Side-chain replacements in a minibinder against a bacterial sulfurtransferase

The binder covers a stretch of beta sheet and its neighbouring loops on the target, a bacterial rhodanese-related sulfurtransferase. The strands display tryptophan, isoleucine and leucine among smaller polar residues, while the loops carry acidic ones. The binder, 63 residues long, meets this surface with strands of its own. All structures and changes in binding described here come from computation, not measurement.

Target sequence: MDELQRLQHWYRKQCNEDWEHTFGVTIETLDNPGWHVSIDLIETELEQKPFASISHGDSEDDADWIICTVEKSQFVASGGAGNLTELLGVFLSWAEA

Starting binder: SRLFNVIYTDDDGNRFRFIVRLDGDELTVLAARSLSSDGDASDEALTADIKDRIKEIVPERYA

Predicted structure:
Amino acid sequence: MDELQRLQHWYRKQCNEDWEHTFGVTIETLDNPGWHVSIDLIETELEQKPFASISHGDSEDDADWIICTVEKSQFVASGGAGNLTELLGVFLSWAEA
Amino acid sequence: SRLFNVIYTDDDGNRFRFIVRLDGDELTVLAARSLSSDGDASDEALTADIKDRIKEIVPERYA
Repeated sequence: MDELQRLQHWYRKQCNEDWEHTFGVTIETLDNPGWHVSIDLIETELEQKPFASISHGDSEDDADWIICTVEKSQFVASGGAGNLTELLGVFLSWAEA
Repeated sequence: SRLFNVIYTDDDGNRFRFIVRLDGDELTVLAARSLSSDGDASDEALTADIKDRIKEIVPERYA
């Protein structure tokens, strides 16, 4: 399955007629440019799962960059305009391990 | 609201990546990472001095 199908699968597993009324997945764009992904972990199996923050793209001129963290029971990730699939892949690999 | 990737260099030459949300006059730091070292920058460690500086920079560059 590709990253989008895997994300849909994970999201459906969280849906229980309650969680999805308050929590979810947000994918937004950065103005300069890039992607920002936010995934609520509250009341999921991931809420207490350790995550080691991941980043690359250590030159200010790199268009290929990511930053992924877990903060306040959210997976929070951002990256360059070409990095959306990578951001989703980081989440999914962590969630599925 | 509007989201930005901001590369900031302090007076000592240390570089940081900030992900920020601007909503009217309110700026929120969503994530931060030092680019000059491999360590994580906690939101708390960076808010004391750098957050005020970013609040000056974002309106000048992106407003």

At the start, the binder's first strand lies against target Asp31 and Asn32, its second crosses target Trp65 and Ile67, and its third reaches target His36 and Ile67. Each round makes one or more replacements in the best design so far.

Round 1 makes Arg17Val, and the predicted interaction with the target is essentially unaffected. On the second strand, the arginine hydrogen-bonds to the backbone of target Gly57 and rests on Trp65. Valine cannot make that bond and sits against target Ile67 instead. The binder shifts, and its Asn5 finds hydrogen bonds to target Ser59 and Ser78, which may offset the loss. The starting design stays.

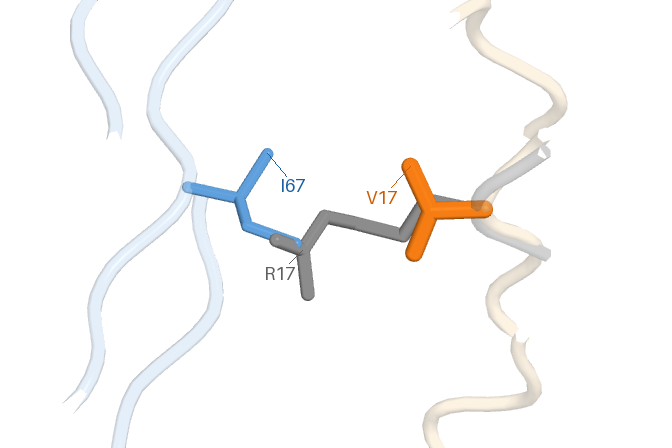
Arg17Val near target Ile67, with the old binder laid onto the new pose, the old side chain gray, the new one orange and the target residue blue. In every panel, a dashed line is a polar contact in that particular model; the description keeps to bonds found in a majority of the models.

In round 2, the binder with Leu3Tyr, Thr9His and Tyr62Val is predicted to underperform the best design so far by a wide margin. Binder Leu3 nestles against target Glu28, Leu30 and His36, whereas Thr9 on the same strand has no steady contact and Tyr62 in the helix only grazes target Asn32. The variant cannot be placed reliably on the target, so contacts cannot explain the loss. It is dropped.

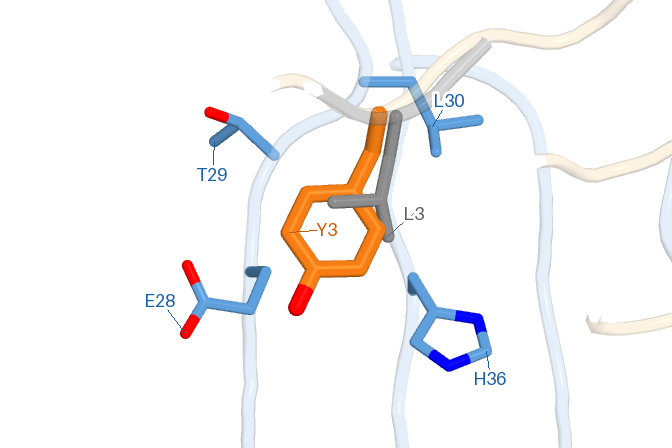
Leu3Tyr beside target Glu28, Thr29, Leu30 and His36.

If Leu3Arg and Ala32Ile are made, as in round 3, binding is likely to be comparable. Arginine keeps leucine's contacts with target Glu28 and Leu30, leaves His36, and adds a salt bridge to Glu28 and a hydrogen bond to the Thr29 backbone. Binder Arg21 loses its own bridge to that glutamate, so one charge pair may simply replace another. Binder position 32 only brushes target Ile67 either way. Neither replacement is kept.

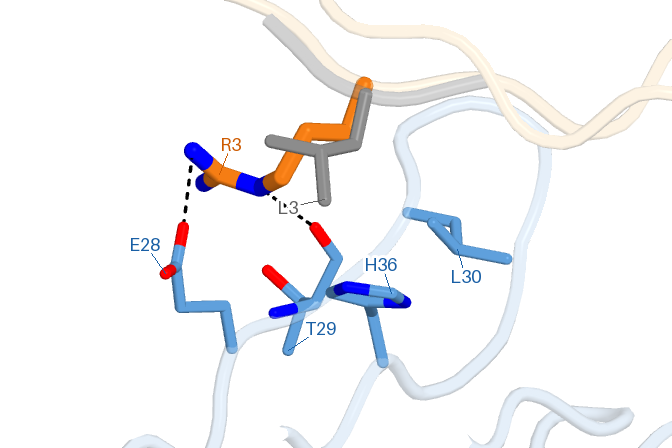
Leu3Arg with target Glu28, Thr29, Leu30 and His36.

Round 4 tries Leu30Val on the binder's third strand, and the modelled interaction hardly changes. Leucine leans on target His36, while the shorter valine only skims His36, Glu71 and Val76. That packing appears to contribute little, and leucine stays.

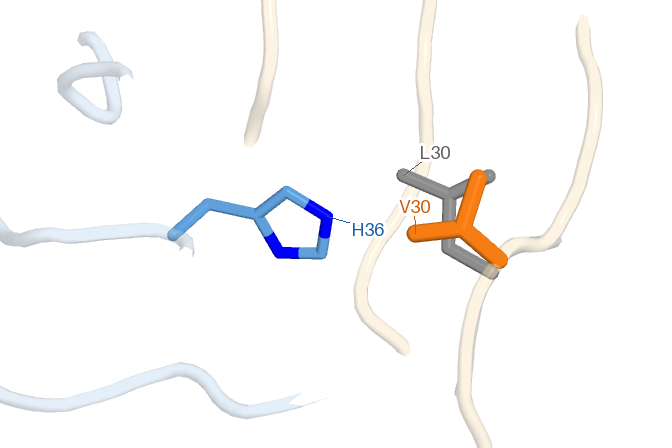
The binder's Leu30Val next to target His36.

The round 5 binder, with Arg2Met and Leu30Phe, is expected to fall short of the best design so far. Uncharged methionine cannot reproduce the salt bridge from binder Arg2 to target Asp31, and phenylalanine adds bulk where leucine meets target His36. Either could matter, but no trustworthy bound structure emerges to show how. Both are discarded.

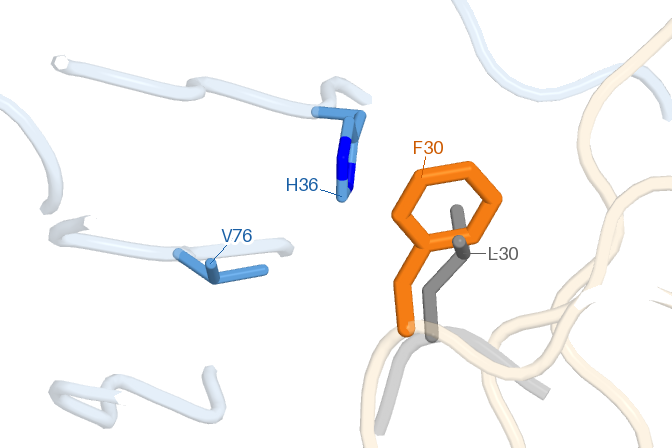
The binder's Leu30Phe near target His36 and Val76.

With Ile7Glu, Ala32Phe and Arg33Tyr in round 6, binding is likely to be poorer. Binder Ile7, on the first strand, touches target Glu60. Glutamate there hydrogen-bonds to target Ser59 but brings a negative charge close to Asp58, a plausible penalty. On the third strand, Phe32 makes only glancing contact, while Tyr33 extends arginine's contact with target Ile67 to Ser53, Ile54 and Ser55. The three effects cannot be separated, and none of the replacements goes forward.

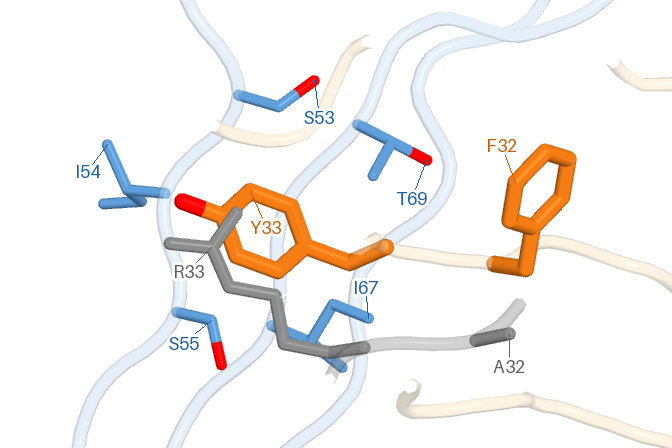
Arg33Tyr and Ala32Phe with target Ser53, Ile54, Ser55, Ile67 and Thr69.

Round 7 combines Asn5Phe, Arg17Gln and Leu35Ile, and the computed interaction suffers. Phenylalanine retains asparagine's contacts with target Asn32 and Trp65 and adds Leu30, Ser59, Ile67 and Ser78. However, the binder shifts: Gln17 lacks arginine's bond to target Gly57, binder Ile19 leaves target Trp65 and Ile67, and binder loop position 35 loses its faint contacts. New packing in one place may cost established packing elsewhere. The starting design remains.

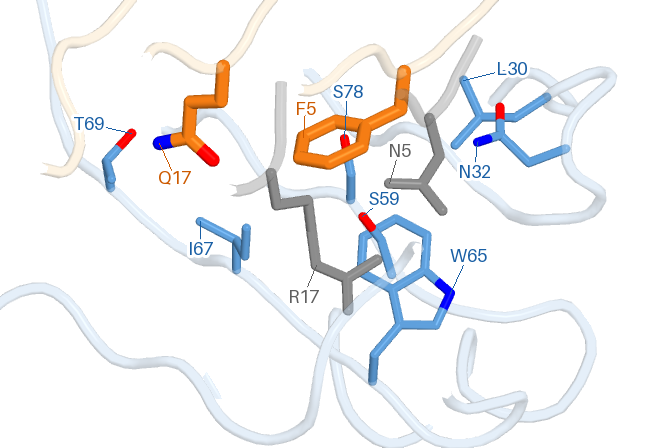
Asn5Phe and Arg17Gln among target Leu30, Asn32, Ser59, Trp65, Ile67 and Ser78.

In round 8, the binder with Leu3Lys, Ile7Lys and Arg17Tyr is predicted to trail far behind the best design so far. All three original residues touch the target, at the Glu28 patch, Glu60 and Trp65 respectively. Lysines might seem suited to an acidic surface, but the variant has no dependable placement, leaving the cause unresolved. It is set aside.

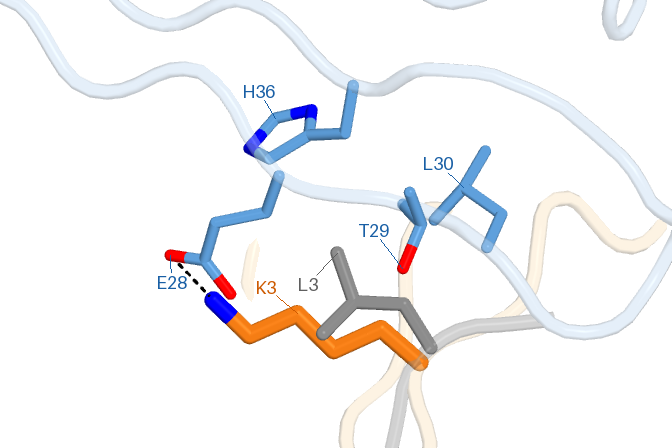
Leu3Lys beside target Glu28, Thr29, Leu30 and His36.

If Ile7Phe is made, as in round 9, binding is likely to be better. Isoleucine reaches only target Glu60, whereas the ring lies along Asp58, Ser59 and Glu60. Binder Asp40 also gains a hydrogen bond to target Ser53. A broad, uncharged side chain probably suits this acidic loop because it covers more surface without repulsion. Phe7 is carried forward.

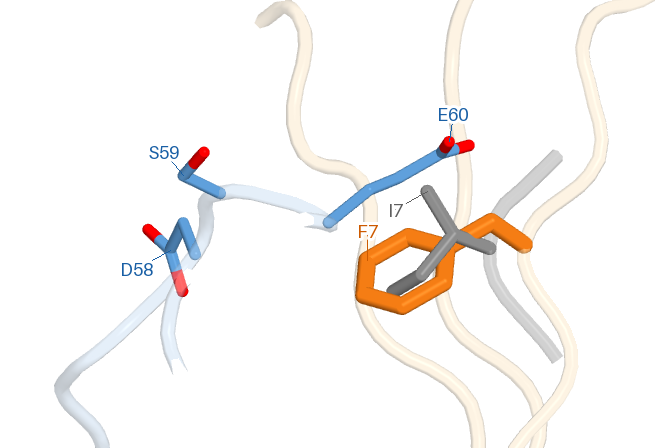
Ile7Phe with target Asp58, Ser59 and Glu60.

Round 10 makes Ala31Gln, Gly39Ala and Ile50Val, and the predicted interaction benefits. On the third strand, alanine scarcely reaches target Ile67. Glutamine stretches across target His36, Ile67, Val76 and Ala77, hydrogen-bonding to the Ser78 side chain and the backbones of Val76 and Ser78. Binder positions 39, in the fourth strand, and 50, in the helix, have no lasting target contact. Glutamine is thus the likeliest contributor, though this round does not isolate it. All three are kept.

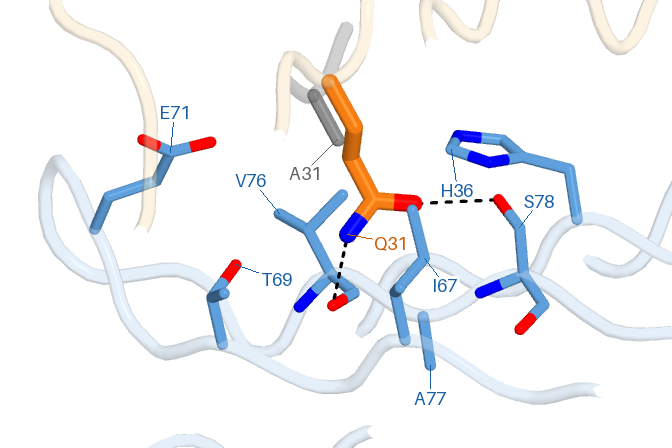
Ala31Gln among target His36, Ile67, Val76, Ala77 and Ser78.

The round 11 binder, with Ile19Gln and Leu30Ile, is computed to underperform the best design so far severely. Binder Ile19, on the second strand, sits against target Trp65, Ile67 and Ser78. Glutamine trades that packing for contact with His36 and hydrogen bonds to His36 and Ser78, probably poor compensation for leaving a hydrophobic patch. Binder Ile30 loosens its contact with target His36, but valine does likewise at no apparent cost, so suspicion falls mainly on Gln19. Neither is retained.

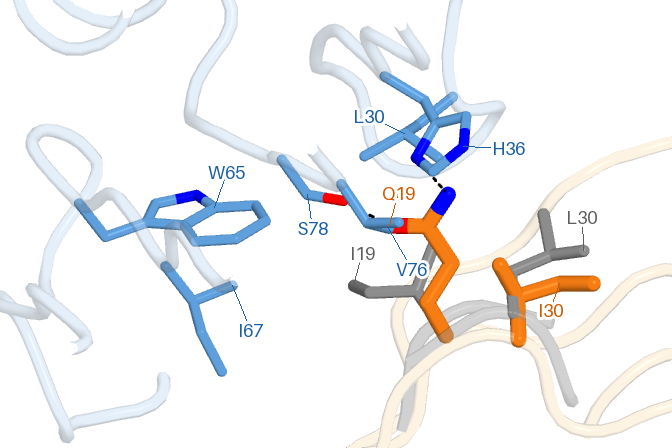
Ile19Gln and Leu30Ile facing target Leu30, His36, Trp65, Ile67, Val76 and Ser78.

With Gln31Phe alone in round 12, binding is expected to be poorer. The ring lies against target Ile67, Thr69 and Glu71 but cannot make glutamine's hydrogen bonds to Val76 and Ser78, and binder Ile19 slips off target Ile67. This suggests that the site rewards polar reach more than bulk. Gln31 stays.

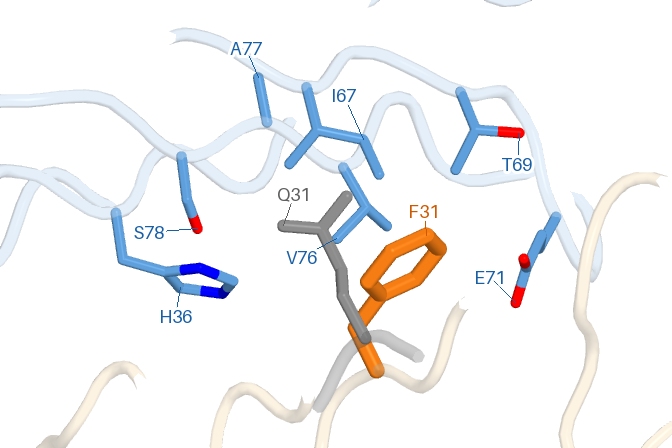
Gln31Phe with target Ile67, Thr69, Glu71, Val76 and Ser78.

Round 13 tries Asp40Asn, and the modelled interaction is about the same. On the fourth strand, both side chains hydrogen-bond to target Ser53. Asparagine gives up contact with target Thr69, and binder Ile19 and Gln31 lose touch with target Ile67, without evident cost. The negative charge seems dispensable, but with nothing gained, Asp40 remains.

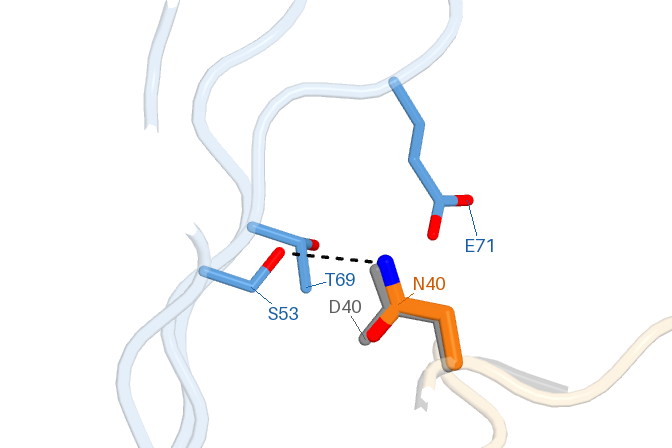
Asp40Asn near target Ser53, Thr69 and Glu71.

In round 14, the binder with Arg33Tyr and Ile54Leu is predicted to outbind the best design so far. Tyrosine gives up arginine's hydrogen bond to target Ser55 but covers Thr69 as well as Ser55 and Ile67. Binder Arg15 gains a salt bridge and a hydrogen bond to target Asp58, while binder Gln31 sheds some contacts. Position 54, in the binder's helix, has no steady target contact, so the ring's fit is the more direct explanation. Still, tyrosine also appears in the losing set of round 6, so its companions probably matter. Both replacements go forward.

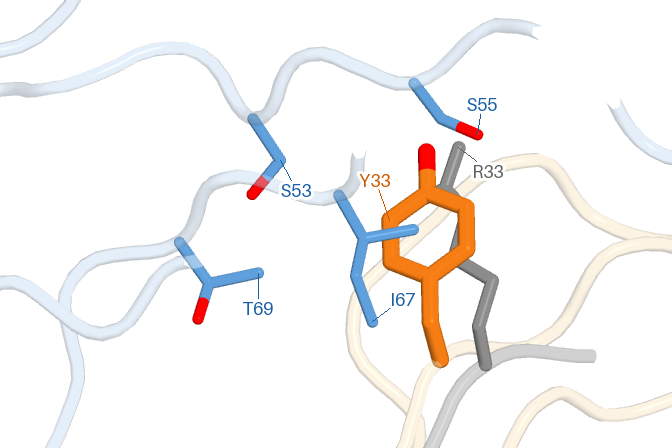
Arg33Tyr over target Ser53, Ser55, Ile67 and Thr69.

If Tyr33Asp is made, as in round 15, binding is likely to weaken. Aspartate hydrogen-bonds to target Ser55 and still touches Ile67, but no longer reaches Thr69. Binder Ile19 also loses target His36 and Ile67. Broad coverage here appears to be worth more than a bond to the serine, and Tyr33 stays.

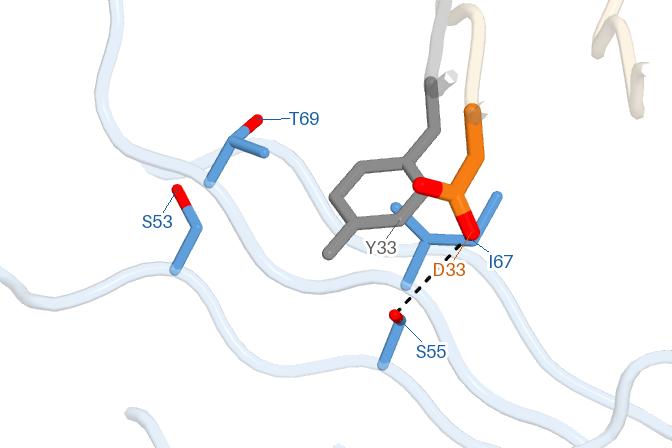
Tyr33Asp with target Ser53, Ser55, Ile67 and Thr69.

Round 16 makes Arg17Gln by itself, and the predicted interaction suffers. Glutamine preserves the packing against target Trp65 and Ile67 but loses the hydrogen bond to the Gly57 backbone. That bond may matter unless something compensates, as the shifted pose and new bonds seem to do for valine in round 1. Arg17 is retained.

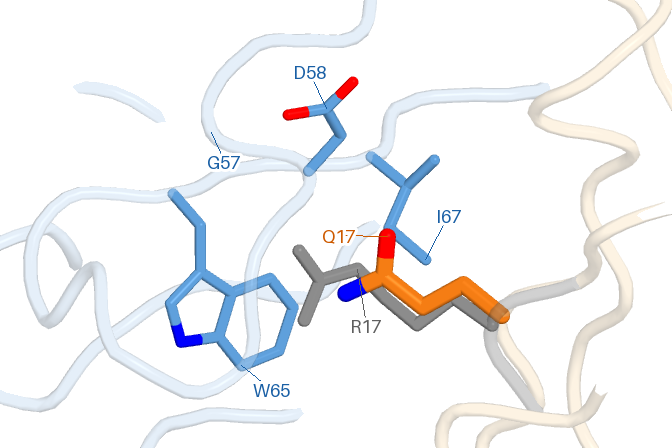
Arg17Gln near target Gly57, Asp58, Trp65 and Ile67.

The round 17 binder, with Arg2Lys, Leu3Tyr and Arg17Lys, is expected to fall far below the best design so far. Lys2 touches target Asp31 without arginine's salt bridge. Tyr3 hydrogen-bonds to target Glu28 but lacks leucine's contact with His36, and Lys17 gains hydrogen bonds around target Ser55 while leaving Trp65. Binder Arg15 also loses its bridge to target Asp58. The new bonds apparently fail to repay these losses, though no single replacement can be blamed. All are rejected.

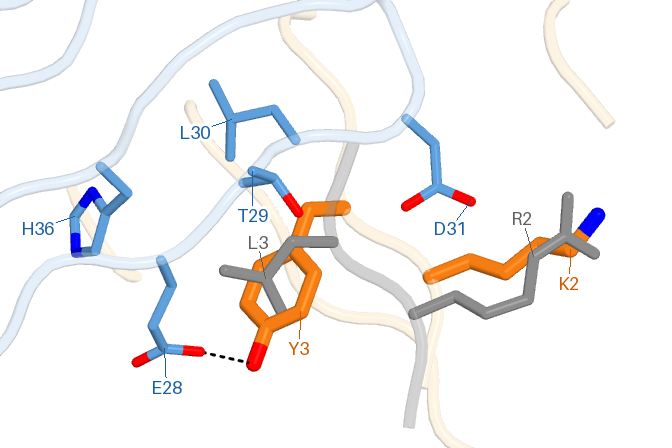
Leu3Tyr and Arg2Lys with target Glu28, Thr29, Leu30, Asp31 and His36.

The best design overall comes from round 14 and is predicted to bind far better than the start, with a confidently modelled interface. It carries Ile7Phe, Ala31Gln, Arg33Tyr, Gly39Ala, Ile50Val and Ile54Leu.

Final binder: SRLFNVFYTDDDGNRFRFIVRLDGDELTVLQAYSLSSDADASDEALTADVKDRLKEIVPERYA

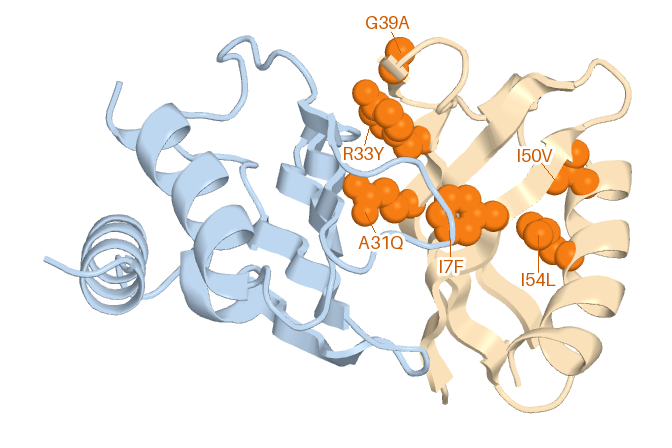
The whole final complex, with the target pale blue, the binder pale orange and the side chains that differ from the start as orange spheres.

Against this target, the predictions favor a hydrophobic centre, with binder Ile19 on the patch around target Trp65 and Ile67. Beside it, they favor a long polar side chain at binder position 31, such as glutamine bonding to target Val76 and Ser78. Aromatic rings do well at binder position 7, against target Ser59 and Glu60, and at position 33, across target Ser55, Ile67 and Thr69. The favored design also keeps Leu3 against target Leu30 and His36, Arg17 reaching the target Gly57 backbone, and Arg2, Arg15 and Arg21 paired with target Asp31, Asp58 and Glu28 respectively.

The predictions disfavor phenylalanine at binder position 31, aspartate at 33 and glutamine at 17. Less certainly, because they appear only in combinations, a polar residue at 19, a charge at 7, tyrosine or lysine at 3 and the loss of Arg2 are also best avoided. Added hydrogen bonds look most useful when the surrounding packing survives.